The starting design was a 94-residue helical minibinder that had no well-defined position on its target, a double-stranded RNA-binding (DRBM) domain of human Staufen homolog 2. All structures and binding effects described here were computed rather than measured.

Target sequence: SEISLVFEIALKRNMPVSFEVIKESGPPHMKSFVTRVSVGEFSAEGEGNSKKLSKKRAATTVLQELKK

Starting design: SMSAEERRLERLRARFLKLIKRLALQAVKDGNEDFLMLAGRLDNKIREAKNQDQLENALNEYHVKFKALAKEDPSNKDAKIAAKELKEEIDKID

The two are predicted to dock like this:
């Protein structure tokens, strides 16, 4: 998965990594979550209608920065 | 030059980062994302700790979190192993 790959890359490069849900908004039937992932000095955010989706999207975005 | 207390802190930091890295590498193989989220946060707190008190506070906080994860999902062997091994290494401090 994208999330597992982020952790794998961070571990191999000896970089700290964390995911944090930084925003939860919207009514109960239309929740929106924003997750920030930090890998060393790189960071990215992702939004989704579930915490899992927001984490997956944040991971996808930061992977583009890590693979450069 | 580093003081004796600074050298001890760096030795403890290295020991716990090595433990967390080993557990996290296994959790990657297991696809255990819930565990990896907690392990990453602890890794950050270990790196950020400025003294032994801060380090021990972080280690104890996450020992509780790993225990809670294992209780919530008894099949989560990564969390169960981490709770046990973290406690064993904490108990060896001093």

## Variant 1: M37F/R47A

Two edits in the binder's second helix replaced Met37 with phenylalanine and Arg47 with alanine. Neither original residue had contacts that could be trusted. Predicted binding with M37F/R47A held at the same poor level. The binder still lacked a settled position, and the starting design was retained.

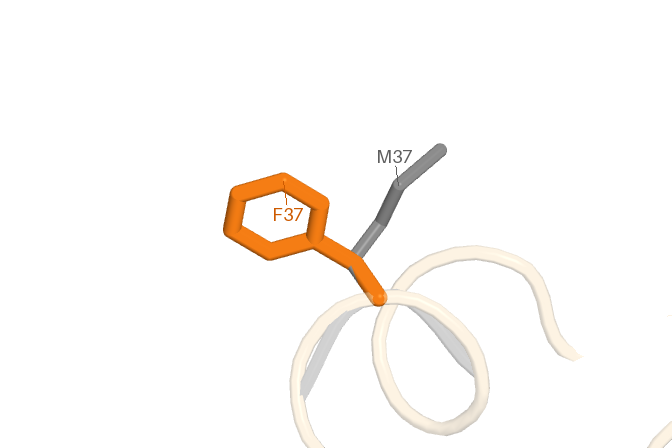
M37F, with the old binder laid onto the new pose, the old side chain gray and the new one orange; target residues, otherwise blue, are too distant to appear. Throughout, dashed lines are the polar contacts of just the one model drawn; the discussion ignores those that don't recur across predictions.

## Variant 2: R41F

Binder Arg41, also in helix 2, exchanged its charge for an aromatic ring. R41F was predicted to be neutral for binding. Added hydrophobic surface here did not establish an interface, and the edit was dropped.

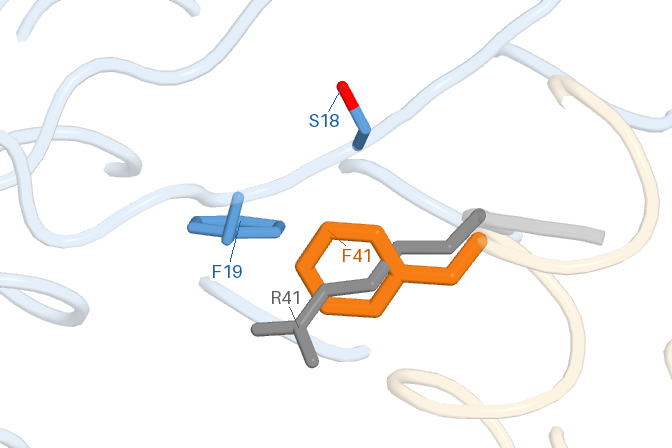
R41F beside target Ser18 and Phe19.

## Variant 3: L25Y/V28L/R47W

Binder Leu25 and Val28 in helix 1 grew to tyrosine and leucine, while Arg47 became tryptophan. The computed effect on binding was neutral. The bulkier side chains found no reliable partners, and none was kept.

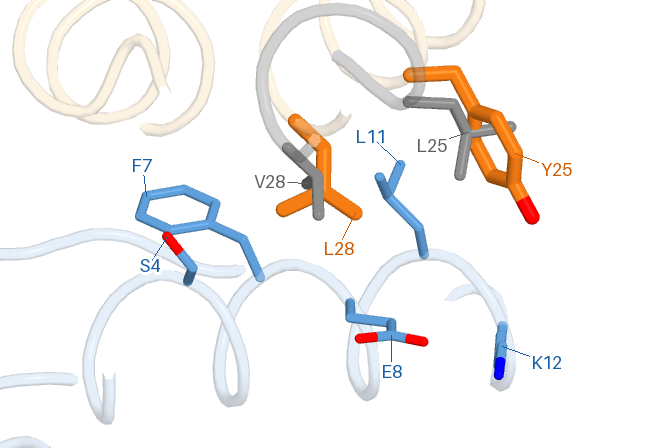
V28L and L25Y with target Ser4, Phe7, Glu8, Leu11 and Lys12.

## Variant 4: M37I

The binder's flexible Met37 became isoleucine, a shorter, branched hydrophobic residue. With M37I included, the binder was expected to track the starting design closely. Its placement remained uncertain, and methionine stayed.

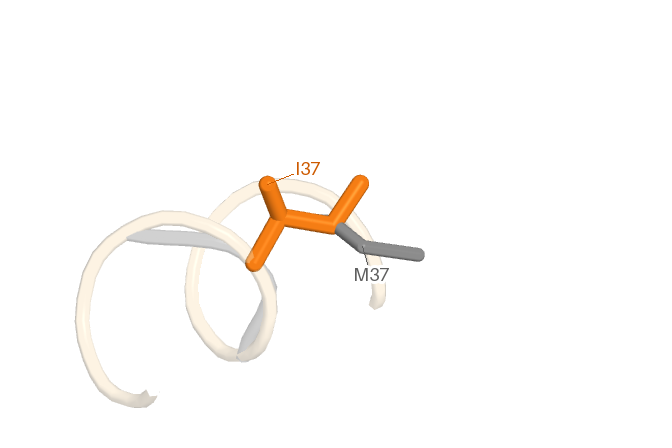
M37I, with the old binder overlaid on the new pose and no target residue in range.

## Variant 5: G40I

Isoleucine replaced Gly40, adding a side chain to the binder's second helix. G40I left the design an equally poor binder in the prediction. Although replacing glycine often steadies a helix, no defined interface followed, and the edit was set aside.

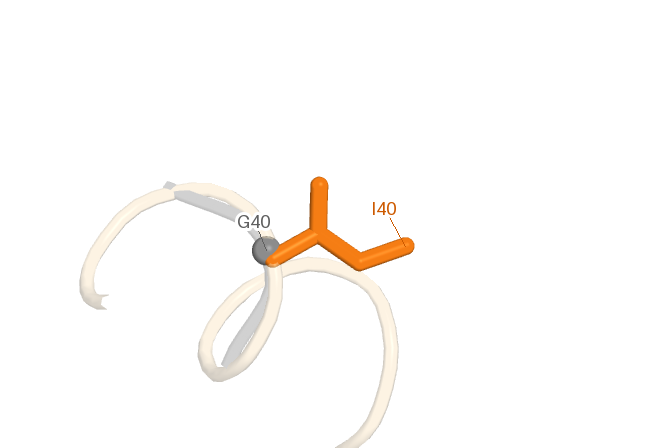
G40I, with the old binder superposed on the new pose and no target residue nearby.

## Variant 6: K77E

This edit reversed the charge of Lys77 in the binder's fourth helix. Modelled binding with K77E remained as poor as before. There was still no dependable pose to interpret, and the starting design stood.

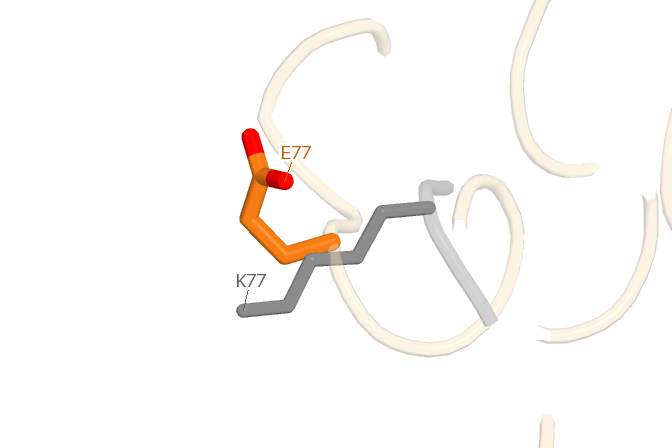
K77E, with no target residue close enough to draw.

## Variant 7: M37F

Binder Met37 again became phenylalanine, this time with Arg47 intact. M37F was predicted to be slightly favorable for binding, and this became the best design so far. Its position was still uncertain, so contacts could not explain the gain. Comparison with variant 1 suggested that removing Arg47 had cancelled a small benefit from the ring.

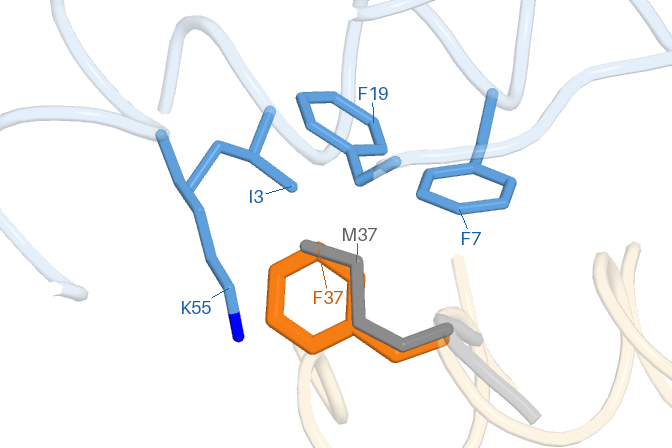
M37F among target Ile3, Phe7, Phe19 and Lys55.

## Variant 8: D43R

In the design carrying Phe37, Asp43 of helix 2, which had no assignable partner, became arginine. The predicted effect of D43R on binding was strongly favorable, and the edit was carried forward.

The binder now took a defined position. Its Arg43 lay against target Leu11 and hydrogen-bonded to the backbone of target Met15, in the loop following that helix. Arginine probably suited the site because its long stem could cover leucine while its tip reached a backbone carbonyl, whereas a short, negative aspartate could do neither well. Binder Phe37 nestled among target Ile3, Phe7, Phe19 and Lys55.

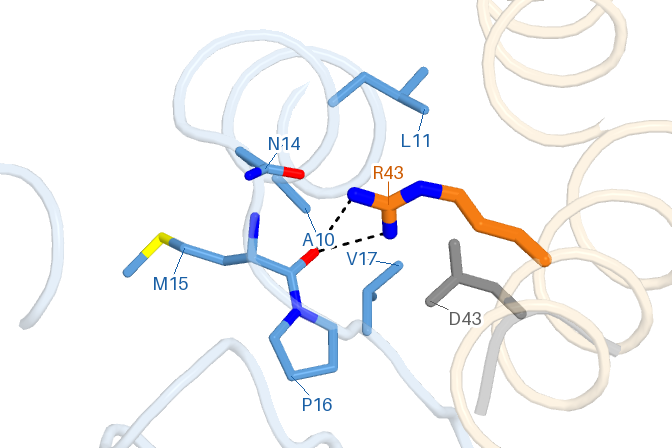
D43R with target Ala10, Leu11 and Asn14 through Val17.

## Variant 9: K21A

Binder Lys21 in helix 1, which rested on target Leu11, was shortened to alanine. With K21A, the binder was expected to underperform the best design so far, and lysine was retained. Ala21 made no lasting contact, and the binder sat differently. The hydrocarbon portion of lysine had probably helped to orient it around Leu11.

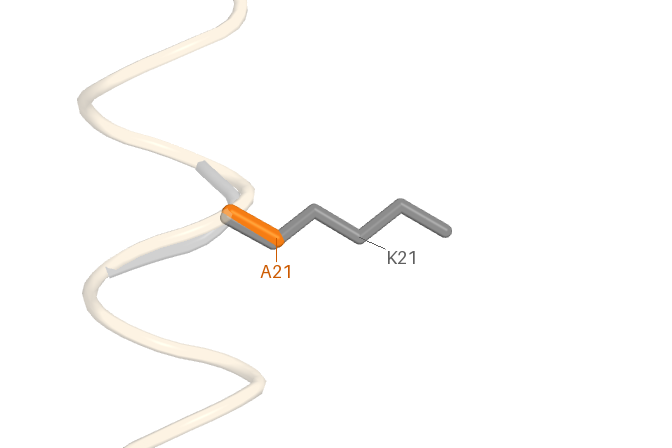
K21A, with the old binder laid onto the new pose and no target residue within range.

## Variant 10: N44Y

Binder Asn44 in helix 2, hydrogen-bonded to the backbone of target Val17, became tyrosine. N44Y left the design a far weaker predicted binder and was rejected. The complex lost its defined arrangement. A compact amide apparently fitted against this target strand, where a large ring could not reproduce the hydrogen-bond geometry.

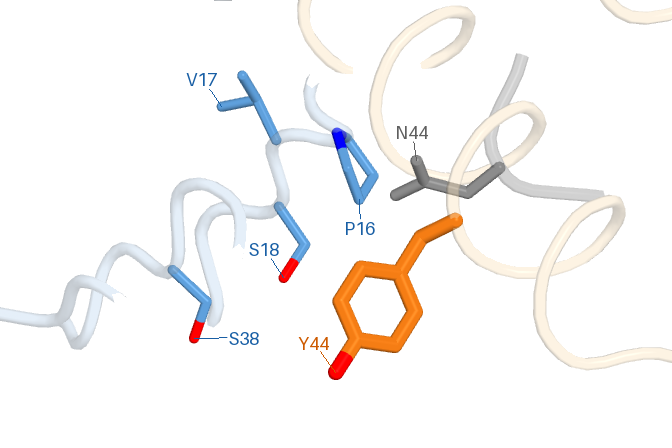
N44Y near target Pro16, Val17, Ser18 and Ser38.

## Variant 11: F37M/R43D/N51D

Binder Phe37, seated by target Ile3, Phe7, Phe19 and Lys55, reverted to methionine, and binder Arg43, which touched Leu11 and Met15, reverted to aspartate. Asn51, in a binder loop without a steady partner, also became aspartate. Computed binding with these edits worsened greatly, and all were discarded. No reliable placement survived. Undoing the earlier gains was the likeliest cause, although the part played by N51D could not be separated.

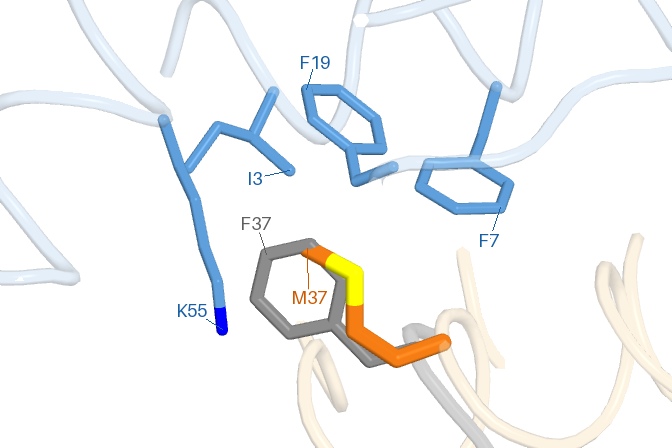
F37M with target Ile3, Phe7, Phe19 and Lys55.

## Variant 12: R43M

Methionine replaced binder Arg43, which had covered target Leu11 and bonded to the Met15 backbone. R43M was predicted to be highly favorable for binding and was adopted.

Met43 kept the Leu11 contact without the hydrogen bond. Elsewhere, binder Lys21 gained a hydrogen bond to the Leu11 backbone and binder Val28 met target Phe7, while binder Leu36 and Arg47 lost their respective links to target Ser4 and Asn14. Covering Leu11 therefore seemed more important than bonding to Met15, though the surrounding adjustments may have contributed.

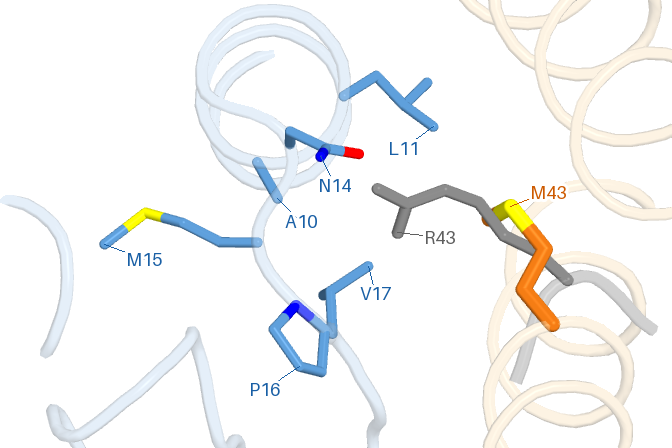
R43M beside target Ala10, Leu11 and Asn14 through Val17.

## Variant 13: M43R/D53A

Binder Met43, lying on target Leu11, returned to arginine, and Asp53 in helix 3, with no persistent target contact, became alanine. The modelled effect on binding was slightly favorable, and both edits were kept.

Arg43 again touched Leu11 and bonded to Met15, and the neighboring contact changes of variant 12 were reversed. Ala53 found no partner. Yet this design differed from variant 8 only by D53A, which pointed to a benefit from that edit that contacts did not explain. Alanine may have stabilized helix 3. The result did not establish arginine as better than methionine.

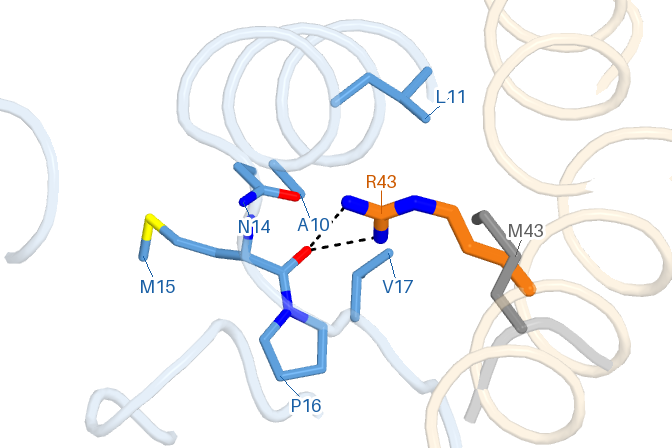
M43R with target Ala10, Leu11 and Asn14 through Val17.

## Variant 14: E5K/A24M/D30H

In the binder's first helix, Glu5 became lysine, Ala24 methionine and Asp30 histidine. Of these, only Ala24 had consistently touched the target, at Leu11. With the edits included, the binder was expected to slightly outbind the best design so far, which it replaced.

Met24 reached target Phe7 as well as Leu11, while Lys5 and His30 made no steady contacts. Fuller coverage of the hydrophobic helix face was a plausible explanation, but no variant separated it from the changes in charge.

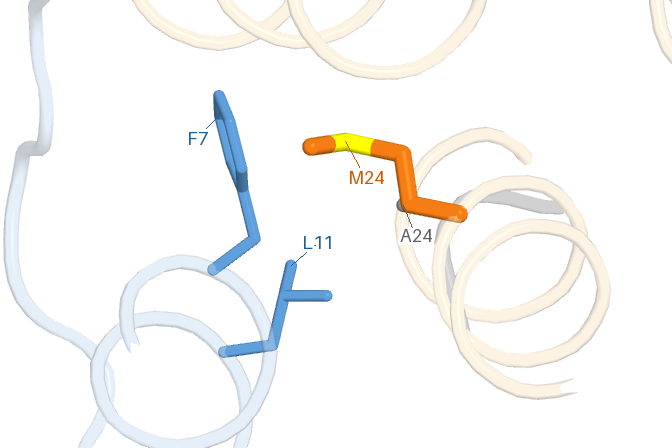
A24M beside target Phe7 and Leu11.

## Variant 15: L25F/V28R

Binder Leu25, against target Leu11, became phenylalanine, and binder Val28, against target Glu8, became arginine. L25F/V28R left the design a much weaker binder in the prediction and was not kept. Although arginine might have paired with Glu8, the binder no longer settled into a clear position. Either larger side chain could have crowded the closely apposed helices.

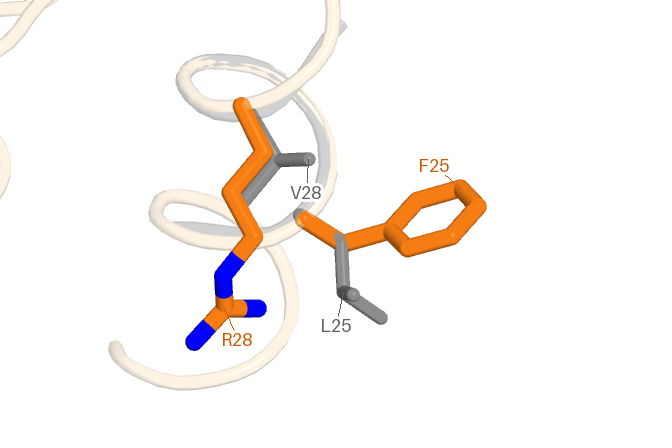
V28R and L25F, with the old binder overlaid on the new pose and no target residue near enough to show.

## Variant 16: E33V/L36M/R47V

Along binder helix 2, Glu33 and Arg47 became valine and Leu36 became methionine. Glu33 had hydrogen-bonded to target Ser1, touched Ile3 and formed a salt bridge with Lys52. Leu36 had rested on target Ser4 and Phe7, while Arg47 had bonded to target Asn14 and lain against Pro16. Predicted binding with these edits worsened sharply, and they were dropped.

Met36 preserved the leucine's contacts, but Val33 retained only Ile3 and Val47 had no lasting partner. Binder Lys21 and Arg43 both left target Leu11, Arg43 traded its Met15 bond for one to Asn14, and binder Arg41 approached the similarly charged target Lys55. Losing polar anchors at both ends of the interface probably let it slip, though no single edit could be blamed.

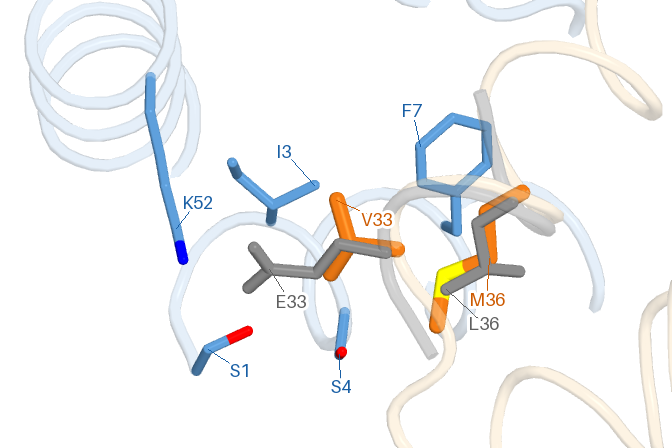
E33V and L36M with target Ser1, Ile3, Ser4, Phe7 and Lys52.

## The resulting design

Variant 14 was the best overall, carrying E5K/A24M/D30H/M37F/D43R/D53A. It was predicted to bind far better than the starting design, through a confidently modelled interface.

Final design: SMSAKERRLERLRARFLKLIKRLMLQAVKHGNEDFLFLAGRLRNKIREAKNQAQLENALNEYHVKFKALAKEDPSNKDAKIAAKELKEEIDKID

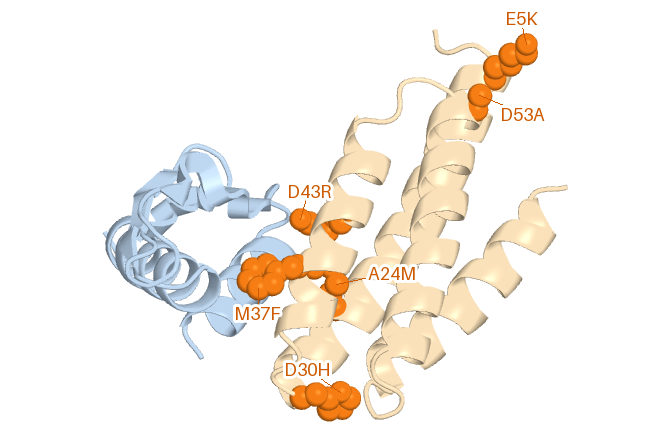
The final complex, with the target pale blue, the binder pale orange and side chains that differ from the start as orange spheres.

The predictions favored a binder whose first two helices covered the target's hydrophobic surface at Ile3, Phe7, Leu11 and Phe19. They preferred an aromatic ring at binder position 37 and a long side chain at 43, where either arginine or methionine could cover Leu11. Binder Lys21, Met24, Leu25, Val28 and Leu36 completed the packing with aliphatic surface, and alanine was preferred to aspartate at 53, outside the interface.

Around this core, the favored designs kept polar partners: a small amide at 44 for the target's Val17 backbone, an acid at 33 for Ser1 and Lys52, and arginine at 47 for Asn14 and Pro16. The predictions argued against aspartate at 43, alanine at 21 and a bulky ring at 44. On the less direct evidence of combined edits, they also discouraged enlarging 25 and 28 together or replacing the charged residues at 33 and 47 with short hydrophobic ones.